The target was an agglutinin cell wall attachment protein from Actinomadura craniellae.

Target sequence: MTEENRISPIEQDALFREIGSALLDAVAGEWEEIRFNYRGLISISTARLEAVRPGGEVERVRPPRDASKLMRELRSGMYQTGKGAWYTALYVITPPGRYNVDFDYDNEPRFDVPPAAESFALDLEHFPREEHNIPDWLRAKLAEARQEGGEG

Starting binder: QVYVEVDVKEGASDLGLTAITKDLAQYALWLIKEEGDEKEAEKIMKLALKVLKKIKSRKAKMRTAKAVYKLAEENGILPDLRDKFKYIYKALQ

Modelled complex:
């Protein structure tokens, strides 16, 4: 089945490379692996950046603003009609500059501080899903958002 | 270190602005309690204040400012910024 995204494969590839460039610029010194973990909704996103150093030590690095902005663009561009946008991405760079990005469309994103239920409802307004593509945890968030906002 | 970003779209609804404001305040608290990063928490709370001011409804803005004030007061964090939220909700009562 062909998935229809809002941006072309060429545009996606350009974003992947720009993100990689920003991550490489942010990590000073020698590394064996760069890990960029991004969680996003339309209104709020968070990111962590780690460098695996020679010898295996994992160092936390301040994530670059540009990489997070490009990830937000990528998420919007990868929206799949009826299926939604992904919530979590793991971008990994290994020598000599190879990268891999894993996307998670269906599992609850592991925010350090869970966003308000209203933030998930807002996200579905911008990135709608057919009912059968709404996982149970997301359905629970939508129900919570209706209670928080009241029936008015 | 965690980077938090918000995107406030032009014409954003009060519902969205309220959610963002509350989310940012909770992140500021988390940064202090779990990361010990009061400087970054101050930046995030200043951003929450900026988003709060964009809320159009007087009632929504007042309730949201009160919620953030209560969060900061109950947890004893960021007293200067806490008081700015207090001032706003008191002025709108």
């Amino acid at each position: 089945m062909t998935e229809e995204n809002r941006i072309s494969p060429i545009e996606q590839d350009a974003l992947f490379r720009e993100i990689g460039s920003a991550l490489l610029d942010a990590v000073a010194g020698e590394w064996e692996e760069i890990r960029f973990n991004y969680r996003g909704l339309i209104s709020i996103s968070t990111a962590r950046l780690e460098a695996v150093r020679p010898g295996g030590e994992v160092e936390r690095v301040r994530p670059p603003r540009d990489a997070s902005k490009l990830m937000r663009e990528l998420r919007s561009g990868m929206y799949q009609t009826g299926k939604g946008a992904w919530y979590t991405a793991l971008y990994v760079i290994t020598p000599p500059g190879r990268y891999n990005v894993d996307f998670d469309y269906d599992n609850e994103p592991r925010f350090d501080v869970p966003p308000a239920a209203e933030s998930f409802a807002l996200d579905l307004e911008h990135f709608p899903r057919e009912e059968h593509n709404i996982p149970d945890w997301l359905r629970a968030k939508l129900a919570e958002a209706r209670q928080e906002g009241g029936e008015g | 270190q965690v980077y938090v970003e918000v995107d406030v779209k032009e014409g954003a609804s009060d519902l969205g602005l309220t959610a963002i404001t509350k989310d940012l305040a909770q992140y500021a608290l988390w940064l202090i309690k779990e990361e010990g990063d009061e400087k970054e928490a101050e930046k995030i709370m200043k951003l929450a204040l900026k988003v709060l001011k964009k809320i159009k409804s007087r009632k929504a803005k007042m309730r949201t400012a009160k919620a953030v004030y209560k969060l900061a007061e109950e947890n004893g964090i960021l007293p200067d910024l806490r008081d700015k939220f207090k001032y706003i909700y008191k002025a709108l009562q």

All structures and binding effects described here were computed, and none was measured.

The first step made Q1N, Y3R and A19E in the binder: likely on par with the starting design, which remained the reference. R3 kept the backbone hydrogen bond to target A47 and added a hydrogen bond to the backbone of target P63, but brought its positive charge close to target R65. N1 still lay against target R62, while E19 added target A116 to its contact with E118. Gains and costs may have cancelled.

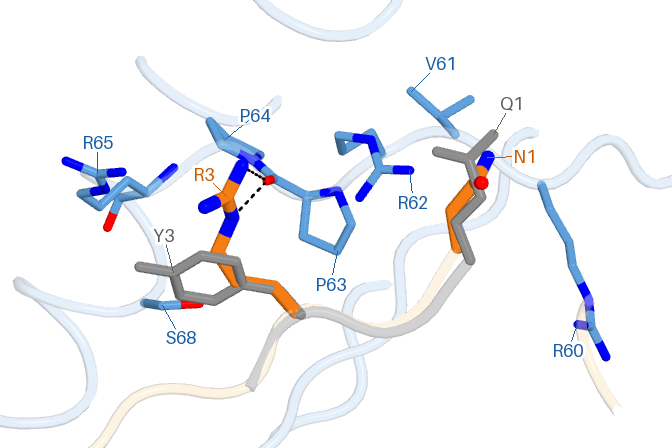
Binder Y3R and Q1N near target R62, P63 and R65, with old side chains gray, new ones orange and target residues blue. The close-ups each come from a single predicted structure, whose polar contacts are dashed; some don't hold up in repeat predictions, and the text doesn't count them.

The D7E, A19L and E40D variant brought no predicted gain or loss and was set aside. The longer E7 preserved both the backbone bond to target S43 and the salt bridge to target R72. L19 touched target E118 as alanine had. D40 formed a new salt bridge with target R62, while binder L15 lost contact with target E118.

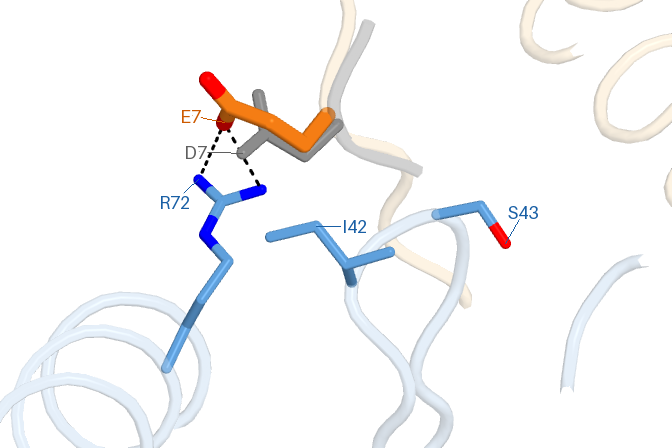
Binder D7E beside target I42, S43 and R72.

Put simply, V6Q, D23W and Y27G were predicted to make the binder stick far less tightly. The variant could not be placed reliably on the target. In the reference, binder V6 and Y27 both covered target I44, and D23 hydrogen-bonded to target S119 and the backbone of A116. Removing nonpolar cover while forcing a bulky ring into a polar site probably disrupted this patch.

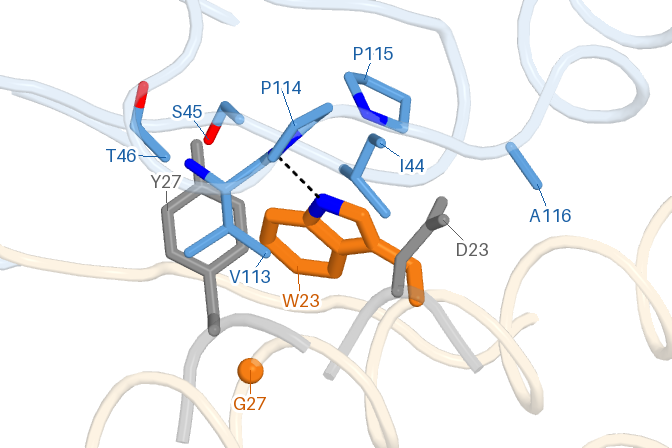
Binder D23W and Y27G with target I44, T46, V113 and A116.

E5D, D7N and Y27R in the binder: likely a far better binder, and the new reference. D5 kept its backbone bond to target S45 and its salt bridge to R72. N7 gave up its own bridge to target R72 but held the backbone bond to S43, and R27 only grazed target V113. Meanwhile, binder V2 reached target D112, and binder V4 traded target I44 for V113. That reseating of the binder's first strand may have helped, but no single substitution could be credited.

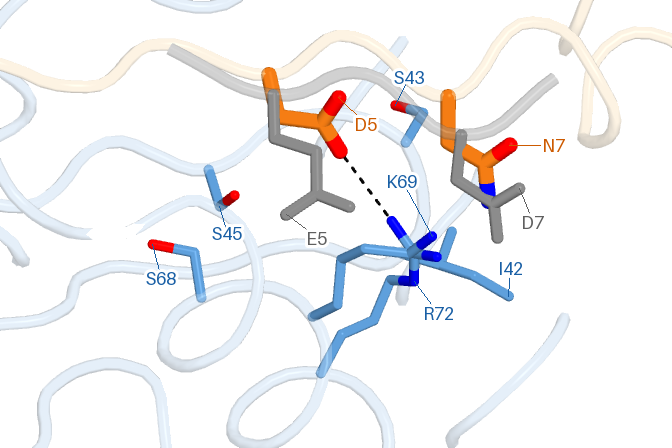
Binder E5D and D7N near target S43, S45 and R72.

The E10R and D23T variant was dropped, with much weaker predicted binding. In the binder's loop, R10 lost the hydrogen bond that glutamate had made to target H126. In its first helix, T23 still bonded to target A116 and S119, but lacked aspartate's charge and leaned on P115 instead of I44. Binder V2 and V4 also lost target D112 and V113, suggesting that the effects spread to the strand.

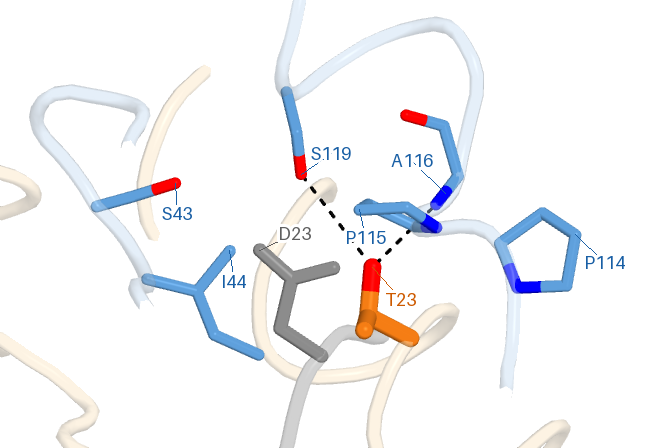
Binder D23T among target I44, P115, A116 and S119.

T18K, A19E and R63Q were expected to loosen the binder's hold greatly. Binder T18 and A19 had rested against target E118; K18 found no lasting partner, and E19 touched only target A116. Binder Q63 lost the arginine's contact with target G150. Repulsion between E19 and target E118 was conceivable, but A19E had appeared in the neutral first step, so it was an incomplete explanation.

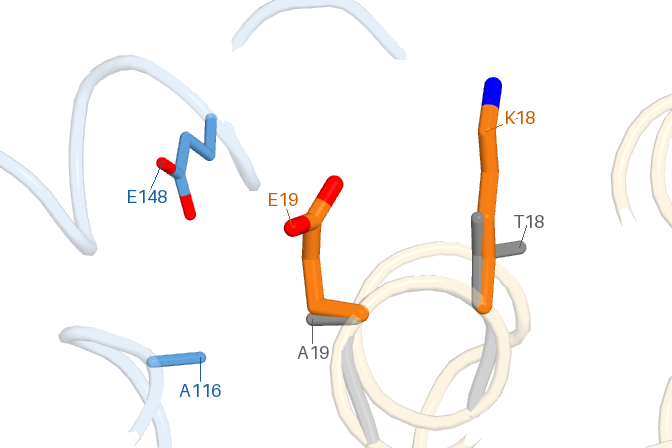
Binder A19E and T18K with target A116 and E148, the old binder laid onto the new pose.

Q1K and D5E in the binder: likely better than the reference, which this variant replaced. K1, like the glutamine, only brushed the target around V61 to P63. The restored E5 made the same backbone bond to target S45 and salt bridge to R72 as D5. These contacts did not explain the gain.

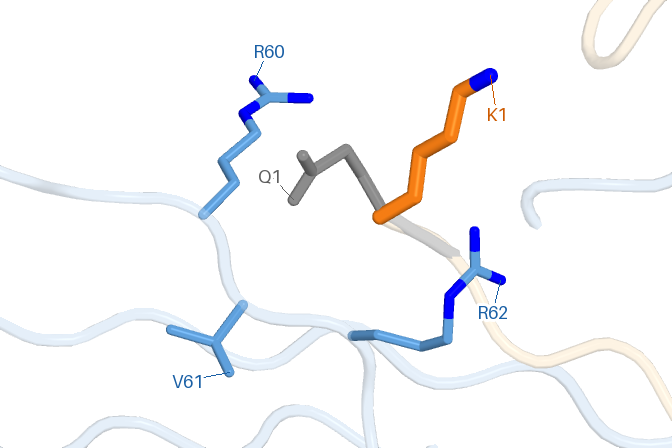
Binder Q1K beside target R60, V61 and R62.

The V4I, N7G and R27Y variant was a keeper, predicted to bind better, and became the reference. I4 put a larger nonpolar side chain against target T46 and V113, and the restored Y27 rested on V113, which arginine had only skimmed. G7 kept the backbone bond to target S43 with no side chain at all, and binder K1 gained a hydrogen bond to the backbone of target R60. Fuller cover of target V113 was a plausible reason for the gain.

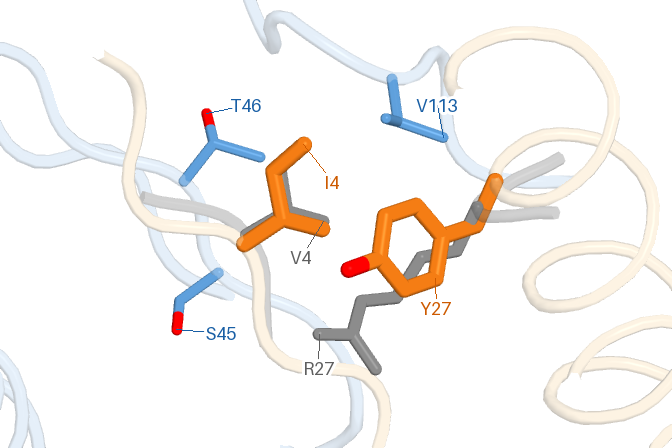
Binder V4I and R27Y around target S45, T46 and V113.

Put simply, V2I, I4A and K22L weakened predicted binding. I2 matched valine's contacts with target R48 and D112, but the small A4 hardly reached target T46 and V113. L22 stayed against target A116 and could not replace lysine's salt bridge to E118. Either the lost packing or the lost charge pair could have accounted for the decline.

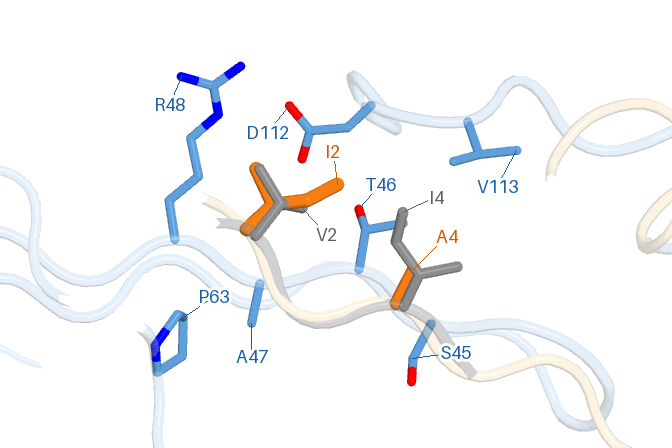
Binder V2I and I4A near target T46, R48, D112 and V113.

E5R, V6A and A19I in the binder: likely far poorer than the reference. E5 had by now paired with target K69; R5 kept the backbone bond to S45 but lost that bridge and sat near the like-charged target R72. A6 no longer covered target I44, while I19 retained alanine's partners. The binder shifted on the target, plausibly because its strand had lost both a charge match and a nonpolar contact.

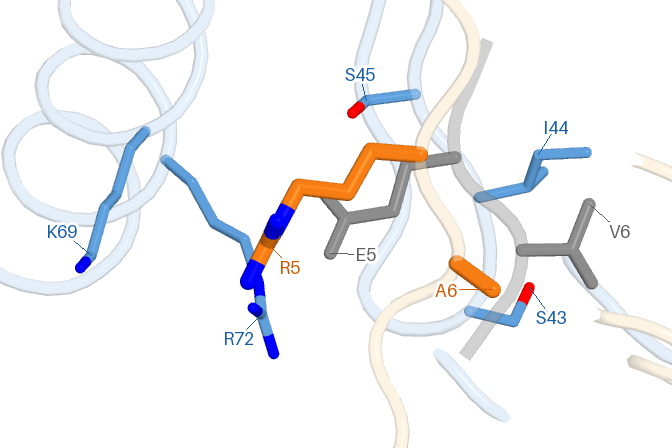
Binder E5R and V6A with target I44, S45, K69 and R72.

The A19I, D23P and K59Q variant was discarded, as it was predicted to bind far worse. No dependable binding arrangement emerged. Proline could not reproduce the side-chain hydrogen bonds of D23 to target A116 and S119, and it tends to distort helices, making it the leading suspect. Binder K59 had been only marginally in contact with target E151.

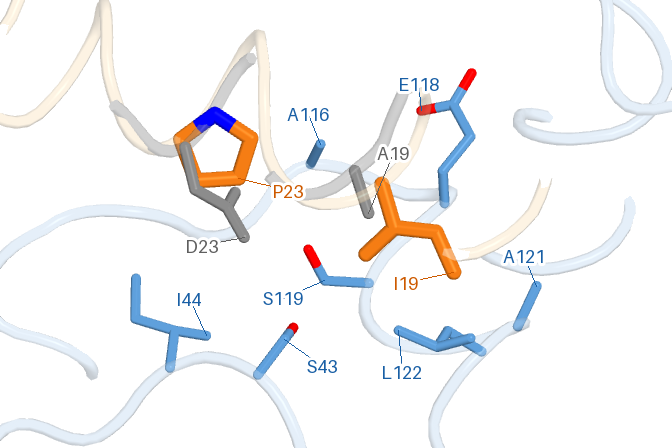
Binder D23P and A19I near target I44, A116, E118 and S119, the variant laid onto the earlier design's pose.

With D23E, Y27F and K59Y, the binder was expected to stick much less tightly. E23 kept the charge and the hydrogen bonds to target A116 and S119, but exchanged I44 for P115. F27 still met target V113, and Y59 had no steady partner. Binder V2, I4 and V6 lost target D112, V113 and I44, respectively, so the longer acid may have disturbed the fit of the strand.

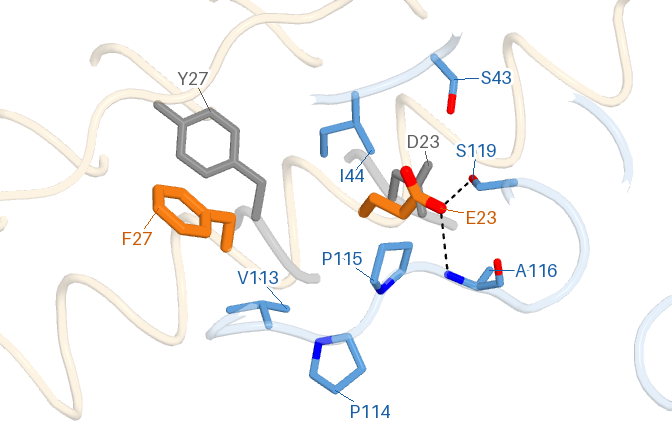
Binder D23E and Y27F with target I44, V113, P115, A116 and S119.

E5D and R63K in the binder: likely level with the reference, which stayed in place. D5 held the backbone bond to target S45 and switched its salt bridge from K69 to R72, suggesting that either basic partner would serve. Binder K63 lost the arginine's hydrogen bond to the backbone of target Q147, with no evident net cost.

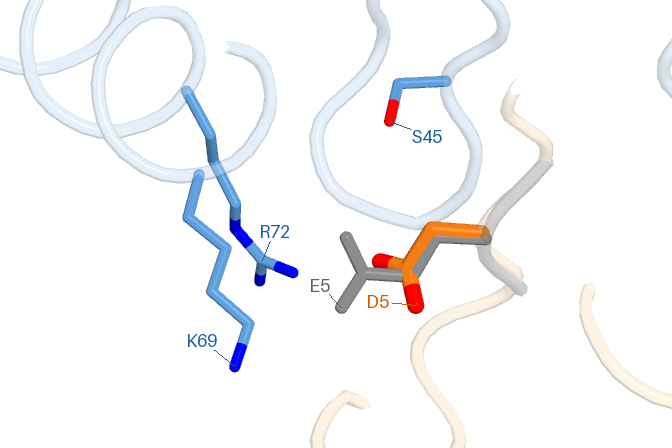
Binder E5D beside target S45, K69 and R72.

The E5K, L15R and A19L variant was dropped for far weaker predicted binding. K5 lay against target K69 without the former salt bridge. R15 gained bridges to target E118 and E125 but lost leucine's contact with A121, and L19 touched target L122 in place of S119. The new charge pairs apparently did not make up for the other changes, which included reversing the charge at binder position 5.

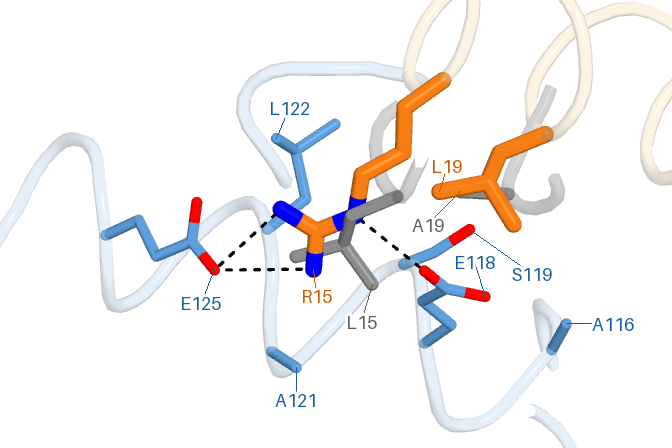
Binder L15R and A19L against target E118, A121, L122 and E125.

Put simply, K1R, I4L and L15V made the modelled binding much weaker. R1 lost the hydrogen bonds to target R60 and sat beside the positively charged target R62. L4 still reached target T46 and V113 and added I44, but binder Y27 lost target V113. The shorter V15 kept target E118 while giving up A121, L122 and E125, probably leaving that helix poorly covered.

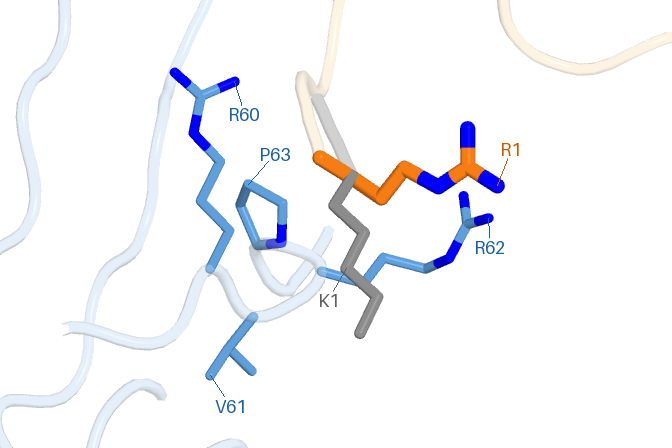
Binder K1R near target R60, V61, R62 and P63.

K22R and Q26K in the binder: likely much poorer than the reference. Despite keeping the positive charge, R22 lost both the salt bridge to target E118 and the contact with A116. K26 settled against target V113, while binder I4 lost that residue and binder V2 lost target D112. The incoming lysine may have competed with the strand for this patch.

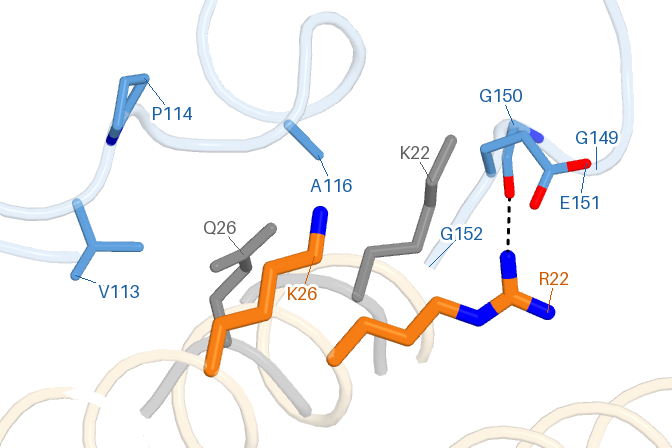
Binder K22R and Q26K with target V113, P114 and A116.

The best design came from the eighth step. It differed from the start by Q1K, V4I and D7G, and was predicted to bind far better, with a confidently modelled interface.

Final binder: KVYIEVGVKEGASDLGLTAITKDLAQYALWLIKEEGDEKEAEKIMKLALKVLKKIKSRKAKMRTAKAVYKLAEENGILPDLRDKFKYIYKALQ

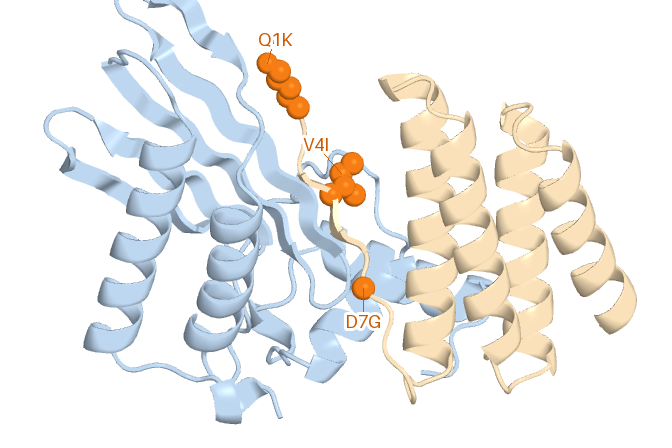
The final complex, with the target pale blue, the binder pale orange and side chains that differ from the start as orange spheres.

Because substitutions always came in groups, the preferences at single positions remained inferences. The predictions favored a binder strand paired with the target's edge, through backbone bonds from binder positions 3, 5 and 7 to target A47, S45 and S43. Position 5 suited either acid, facing target K69 or R72, whereas position 7 needed no side chain. Lysine at position 1 and valine at 2 and 6 served well, as did isoleucine at 4 and tyrosine at 27 against target V113. Contacts from binder position 2 to target D112 and from 4 to V113 appeared with the largest gain and vanished in several large losses.

Along the binder's first helix, the predictions favored L15 against target A121 and L122, a small A19, K22 paired with target E118, and D23 bonded to target A116 and S119. They argued against a positive charge at binder position 5, shrinking positions 4, 6 or 15, and replacing K22. They argued most consistently against changing D23: every variant that did so was predicted to bind far worse, even when its hydrogen bonds survived.